Substitutions in a minibinder against a Polyangiaceae histidine phosphatase family protein

The binder covered a loop-rich surface on a histidine phosphatase family protein from a Polyangiaceae bacterium. A long loop near the target's N-terminus presented a tryptophan among small and charged residues, and a neighbouring stretch presented a histidine and a glutamate, with a proline nearby. All structures and binding effects described here were predicted computationally, and none is an experimental finding.

Target sequence: MKRLVVMRHAKSDWDAGASSDHERPLNERGRREAPSVGRELAERGYAPDIVLTSDSKRTTETLELAQPFWPNAKVVAMRALYHAGIVEVRDALPSVPTDAETLLVLGHNPGWEGMVSQLSGKHVEMKTSYAAVLESDADSFDAALAPGAKLKLVAMIKPHA

Starting binder sequence (65 residues): MRRYIVTAVRADGRRATASVPADRDERRLNRNLARLHDAAFRLVRRGFRLRPYADDGENLEDLLD

Structure prediction before any mutation:
């Protein structure tokens, strides 16, 4: 069994004077909300073994705030996941240890929302800080995420105060 | 044929748009969307406020966040 957690970054700041879109940070709401999702993932047994994340500021800040709840997670940041989708996630699978059971991918809409909808066969909405938990009976992430594969959407973790 | 569109308005009433084509190739679509986010960022730096909108029935309220 393999578990995929698809997490969208927390709410970002448009007014922080960033030098580019890639460098936009979280806003105050995003900083409050990211820990709650990180905590709930851990409390429900969905803490990742490995995180693949976009290397943007808003995704790395989301991770900094959620990661304390996942003390054993390894992290790989990749420019290829900046505004990416399922194709880029598949390309990144060689970075995932074969014995990893729970993979978290941290990135951006619309690709992240599209990925969850495609993989689950359900129409979903992925707001900032949402984390979709998907499970497969496959023995590898290569098989679990192969073209045409379907996964069971077992939870949508949403931020709260 | 399908396009992703950002509309923005400045305090003086000026309007601007940026758009990119959709693409059946997901890699090209993702590059196009990154370009759209960069264009939206440049509009904000010029004093525009982005407006939530939908194309083809998608909810774009959080698209650019």
């Amino acid at each position: 069994m393999k578990r995929l957690v698809v997490m969208r970054h927390a709410k970002s700041d448009w007014d922080a004077g960033a030098s580019s879109d890639h460098e936009r940070p979280l806003n105050e709401r995003g900083r409050r909300e990211a820990p709650s999702v990180g905590r709930e993932l851990a409390e429900r047994g969905y803490a990742p073994d490995i995180v693949l994340t976009s290397d943007s500021k808003r995704t790395t800040e989301t991770l900094e705030l959620a990661q304390p709840f996942w003390p054993n997670a390894k992290v790989v940041a990749m420019r290829a996941l900046y505004h990416a989708g399922i194709v880029e996630v598949r390309d990144a699978l060689p970075s995932v240890p074969t014995d990893a059971e729970t993979l978290l991918v941290l990135g951006h809409n619309p690709g992240w929302e599209g990925m969850v909808s495609q993989l689950s066969g359900k129409h979903v909405e992925m707001k900032t800080s949402y984390a979709a938990v998907l499970e497969s009976d496959a023995d590898s992430f290569d098989a679990a995420l192969a073209p045409g594969a379907k996964l069971k959407l077992v939870a949508m973790i949403k931020p709260h105060a | 044929m399908r396009r992703y569109i950002v509309t923005a308005v400045r305090a003086d009433g000026r309007r601007a748009t940026a758009s990119v084509p959709a693409d059946r190739d997901e890699r090209r679509l993702n590059r196009n969307l990154a370009r759209l986010h960069d264009a939206a960022f440049r509009l904000v730096r010029r004093g525009f406020r982005l407006r939530p909108y939908a194309d083809d029935g998608e909810n774009l309220e959080d698209l650019l966040d």

In the starting design, which was the first baseline, the binder's first helix lay across this surface. Binder N30, A34 and H37 surrounded target H83, while binder F41 and V44 met target W14, as did binder L50 from the third strand. In the C-terminal loop, binder D62 and D65 formed salt bridges with target R8 and R24, respectively. Each variant was made from, and compared with, the baseline current at the time. Substitutions always refer to the binder.

L63->I was predicted to leave the binder about as potent at binding the target as the baseline. The leucine, in the C-terminal loop, had no stable contact with the target, and the isoleucine only grazed target N109 and P110. Exchanging similar hydrophobic side chains at so loosely engaged a position apparently mattered little, and L63 was retained.

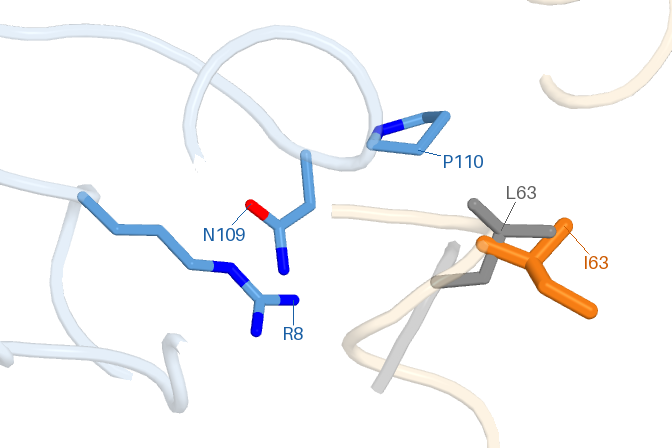
L63->I near target R8, N109 and P110, with the old side chain in gray, the new one in orange and target residues in blue. Dashes in these pictures mark polar contacts in a single prediction; a bond that most other predictions lack is treated as absent in the text.

N30->A + L50->V + L63->Y + L64->F made predicted binding weaker. In the baseline, binder N30 rested against target H83 and A84 and hydrogen-bonded to target E88, binder L50 lay on target W14, and the two loop leucines contributed little contact. The variant could not be placed reliably on the target. Shortening two contacting side chains may have loosened the fit, but no single substitution could be blamed, and the set was discarded.

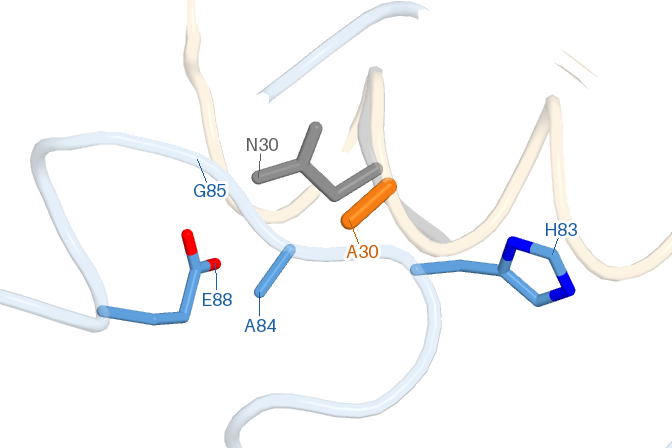
N30->A, superimposed on the baseline pose, with target H83, A84, G85 and E88.

Following N30->K + H37->Q + L63->S + L64->W, modelled binding to the target was reduced. The helix substitutions replaced N30 and H37, both neighbours of target H83, with longer or more flexible polar side chains, while the loop lost one leucine to a small polar residue and another to a bulky aromatic one. No dependable binding mode emerged. Disturbed packing around target H83 was one possible cause, and the baseline was kept.

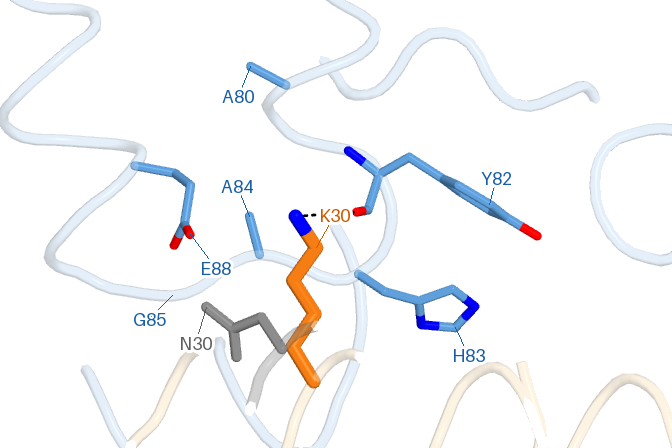
N30->K with target A80, Y82, H83, A84, G85 and E88.

L64->F on its own left the binder roughly equal to the baseline in expected potency. The loop leucine had only brushed target R24, whereas the phenylalanine lay against target W14 and made a backbone hydrogen bond with it. Two aromatic rings can pair well, but here the added contact brought no clear gain, and the substitution was not adopted.

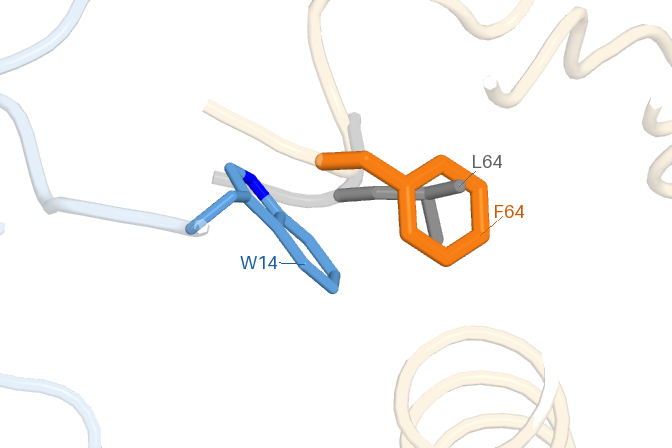
L64->F with target W14.

F41->D made computed binding weaker. From the first helix, the phenylalanine had spread across target W14, A18, S19, S20, D21 and R24, and with aspartate in its place the complex became uncertain. The substitution removed a broad nonpolar surface and introduced a negative charge near target D21, either of which could explain the loss. F41 remained in the baseline.

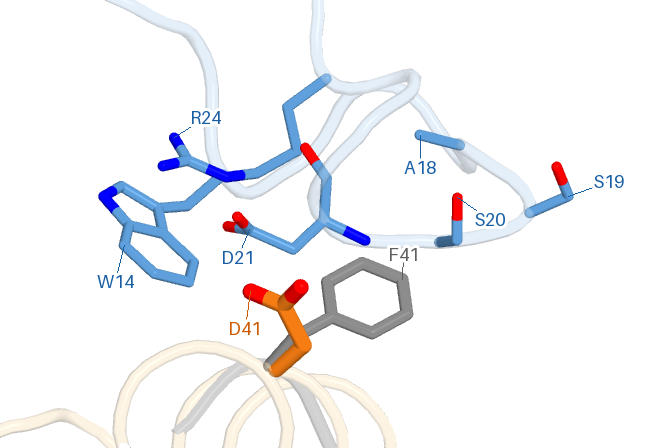
F41->D, superimposed on the baseline pose, with target W14, A18, S19, S20, D21 and R24.

Following E26->Q + N30->P + A40->G + L64->R, predicted binding was reduced. Binder E26 had rested on target V87 and binder N30 on target H83 and A84, while binder A40 and L64 made glancing contact with target W14 and R24, respectively. The variant had no well-defined position on the target. Proline and glycine both tend to destabilize helices, so the main binding helix may have been compromised, although neither was tested alone. None of these substitutions was kept.

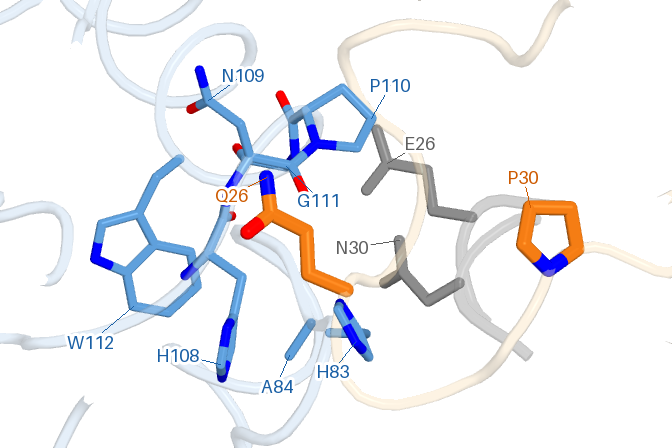
N30->P and E26->Q, superimposed on the baseline pose, with target H83, A84, H108, N109, P110, G111 and W112.

N30->L was expected to leave potency about level with the baseline. The leucine gave up the asparagine's contacts with target H83, A84 and E88 and settled against target P110 and G111. Nearby, binder E26 left target V87 and binder R27 switched its salt bridge from target D91 to E88, while binder D65 gained backbone hydrogen bonds with target S12 and R24. Gains and losses seemed to balance, suggesting that the hydrogen bond from position 30 to target E88 was replaceable. The asparagine was retained.

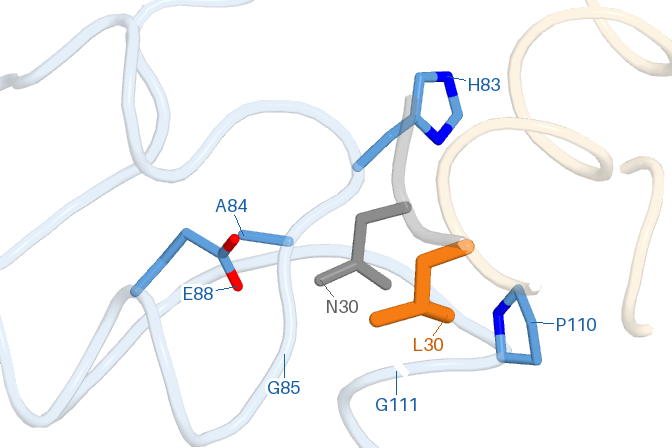
N30->L with target H83, A84, G85, E88, P110 and G111.

A34->R + H37->F + F41->I + L64->F made predicted binding much stronger, and this variant became the baseline. Along the helix, binder R34 reached target Y82 as well as H83, the alanine's only partner, and binder F37 extended the histidine's contact with target H83 to include D21. Binder I41 held target W14, A18, S20 and D21 but no longer reached S19 or R24. In the loop, binder F64 again lay on target W14 and made a backbone hydrogen bond with it.

The binder also shifted on the target. Its N30 exchanged the hydrogen bond to target E88 for one to the backbone of target H83 and lost contact with A84. Binder R27 formed a salt bridge with target E88, and binder E26 moved off target V87 to sit near the like charge of E88. The longer arginine and the nonpolar phenylalanine may have enclosed target H83 better, with the more compact isoleucine letting the helix reseat. Because L64->F alone had been neutral, the gain probably needed at least one helix substitution, but their separate contributions were unknown.

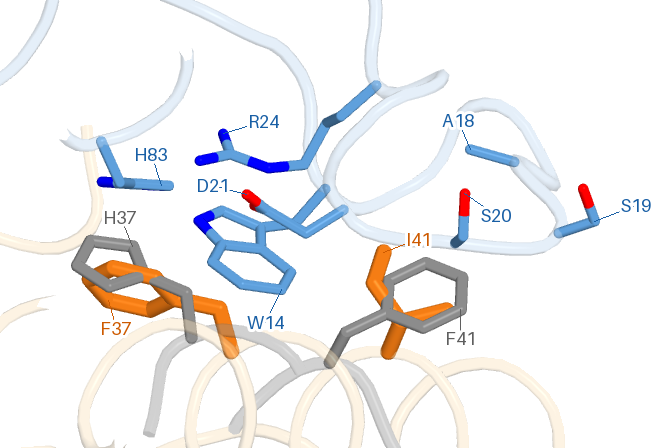
F41->I and H37->F with target W14, A18, S19, S20, D21, R24 and H83.

Following R45->L, modelled binding was sharply reduced. The helix arginine had made only light contact with target G17, A18 and S19, yet the leucine variant could not be positioned with any certainty. Such slight contacts did not account for so large an effect. A long polar side chain may suit the backbone carbonyls of this target loop in a way that leucine cannot, and R45 was kept.

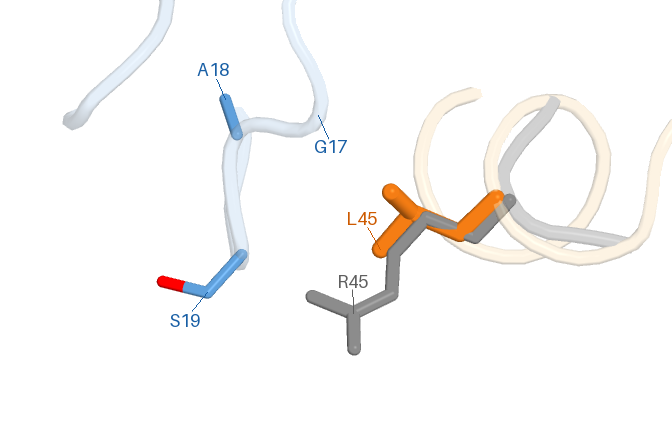
R45->L, superimposed on the baseline pose, with target G17, A18 and S19.

A11->P appeared to leave the binder's predicted potency unchanged. Position 11 lay in a binder loop, and neither residue held a contact with the target. The loop evidently accommodated the more rigid proline without benefit, so the alanine stayed.

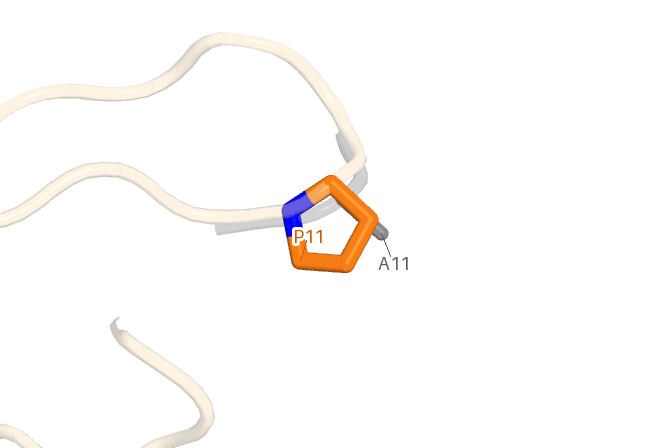
A11->P, with no target residue close enough to be drawn.

E61->R made no appreciable difference to computed binding. Neither side chain engaged the target consistently from this position in the C-terminal loop, although binder D65 lost its contact with target T128. Tolerance of a charge reversal suggested that the charge here mattered little, and the baseline was unchanged.

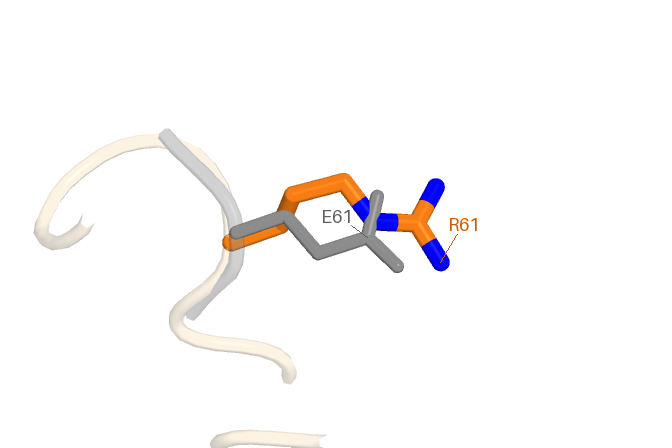
E61->R, with no target residue near enough to appear.

Following A40->Y, predicted binding was greatly reduced. In the baseline, this helix alanine sat directly against target W14, and the tyrosine variant yielded no credible complex. The likeliest explanation was that the space beside the tryptophan fitted a methyl group but not a phenol ring. The alanine was retained.

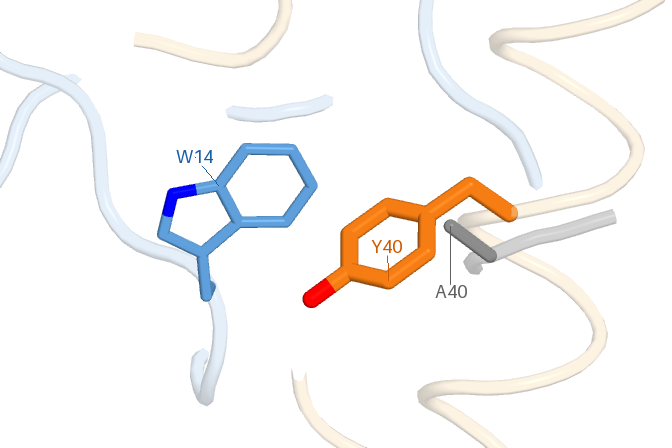
A40->Y with target W14.

N59->S was predicted to render the binder more potent than the baseline, and it was carried forward. Neither asparagine nor serine at this loop position made a lasting contact with the target, so the contacts did not explain the gain. An indirect effect on the shape of the C-terminal loop was possible.

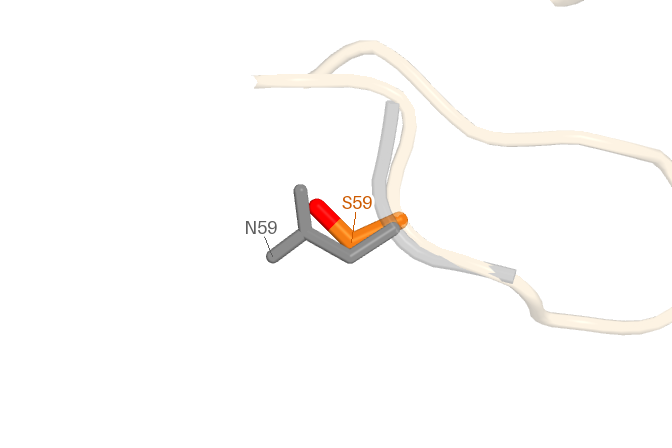
N59->S, with no target residue within drawing range.

N30->A + F37->E + D38->E + I41->S made expected binding much weaker. Binder N30 and D38 had hydrogen-bonded to the backbones of target H83 and D21, respectively. Binder F37 had spanned those same target residues, and binder I41 had covered target W14, A18, S20 and D21. The variant's placement was unreliable. Stripping nonpolar surface from the helix while adding negative charge beside target D21 was a plausible cause, though the substitutions were not separated. All were discarded.

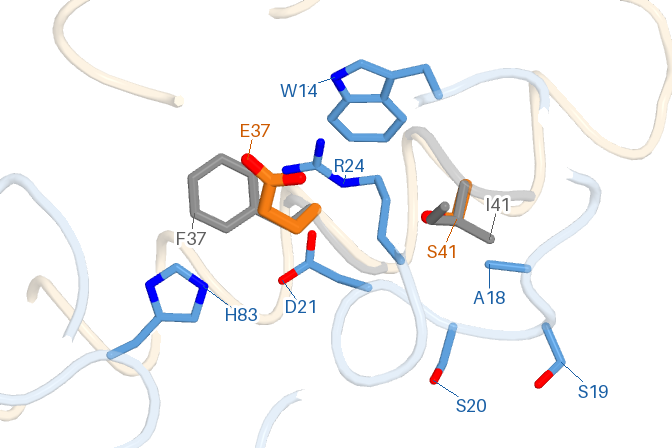
I41->S and F37->E, superimposed on the baseline pose, with target W14, A18, S19, S20, D21, R24 and H83.

Following N30->R, computed binding was markedly reduced. The arginine kept the hydrogen bond to the backbone of target H83, lay against target A84 and P110 instead of H83, and formed a salt bridge with target E88. Binder F37, I41 and E61 gained contacts with target W14, R24 and R8, respectively, and binder E26 no longer sat near target E88. However, binder R34 lost a hydrogen bond to the backbone of target Y82, and binder I41 left target A18. These mostly favorable-looking changes did not explain the loss. Since leucine had been tolerated in the starting design, the arginine's length or charge may have been at fault, and N30 was kept.

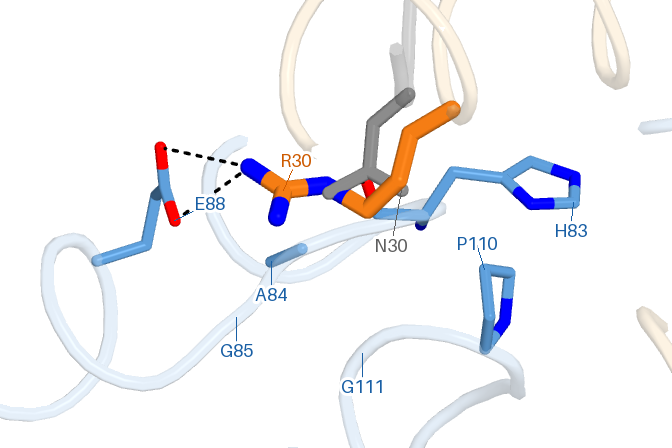
N30->R with target H83, A84, G85, E88, P110 and G111.

L50->I rendered the binder more potent in the predictions and was adopted as the baseline. Both side chains reached from the third strand to target W14, and the only contact change noted was the loss of the hydrogen bond between binder R34 and the backbone of target Y82. The contacts therefore offered no explanation. Isoleucine favors strand conformations and may have steadied this part of the binder or fitted the tryptophan more closely.

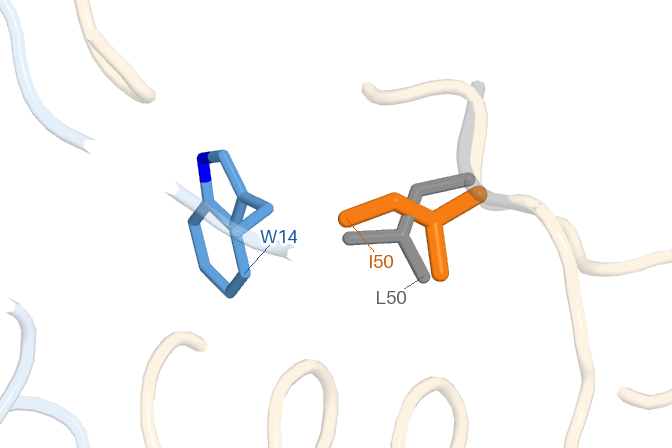
L50->I with target W14.

This variant was the best design overall, carrying A34->R + H37->F + F41->I + L50->I + N59->S + L64->F. It was predicted to bind far better than the starting design, and its interface was modelled with confidence.

Final binder sequence: MRRYIVTAVRADGRRATASVPADRDERRLNRNLRRLFDAAIRLVRRGFRIRPYADDGESLEDLFD

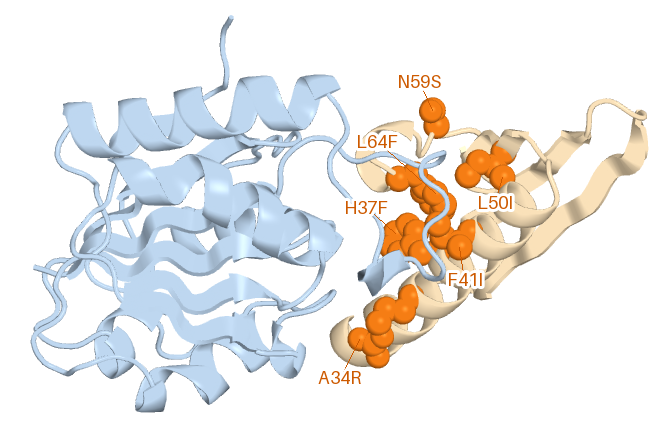
The final complex, with the target in pale blue, the binder in pale orange and side chains that differ from the start as orange spheres.

Taken together, the predictions favored a binder that surrounded target W14 with nonpolar side chains: a small alanine at binder position 40, isoleucines at 41 and 50, valine at 44 and phenylalanine at 64, the last neutral on its own. Around target H83, the favored arrangement combined a compact asparagine at binder position 30, a long arginine at 34 and an aromatic ring at 37. Polar contacts bordered these patches in the final model, with binder R27 paired with target E88, binder D38 and R45 hydrogen-bonded to the backbone of the target's N-terminal loop, and binder D62 and D65 meeting target R8 and K11. Binder L33 and L63 added nonpolar contact at target P110. Serine was preferred at binder position 59, while positions 11 and 61 tolerated the changes tried.

The predictions disfavored a bulky side chain at binder position 40, aspartate at 41, leucine in place of R45 and arginine at 30. Combined substitutions also argued, less directly, against helix-breaking residues in the first helix and further acidic residues facing target D21. Additional contacts alone did not guarantee better predicted binding.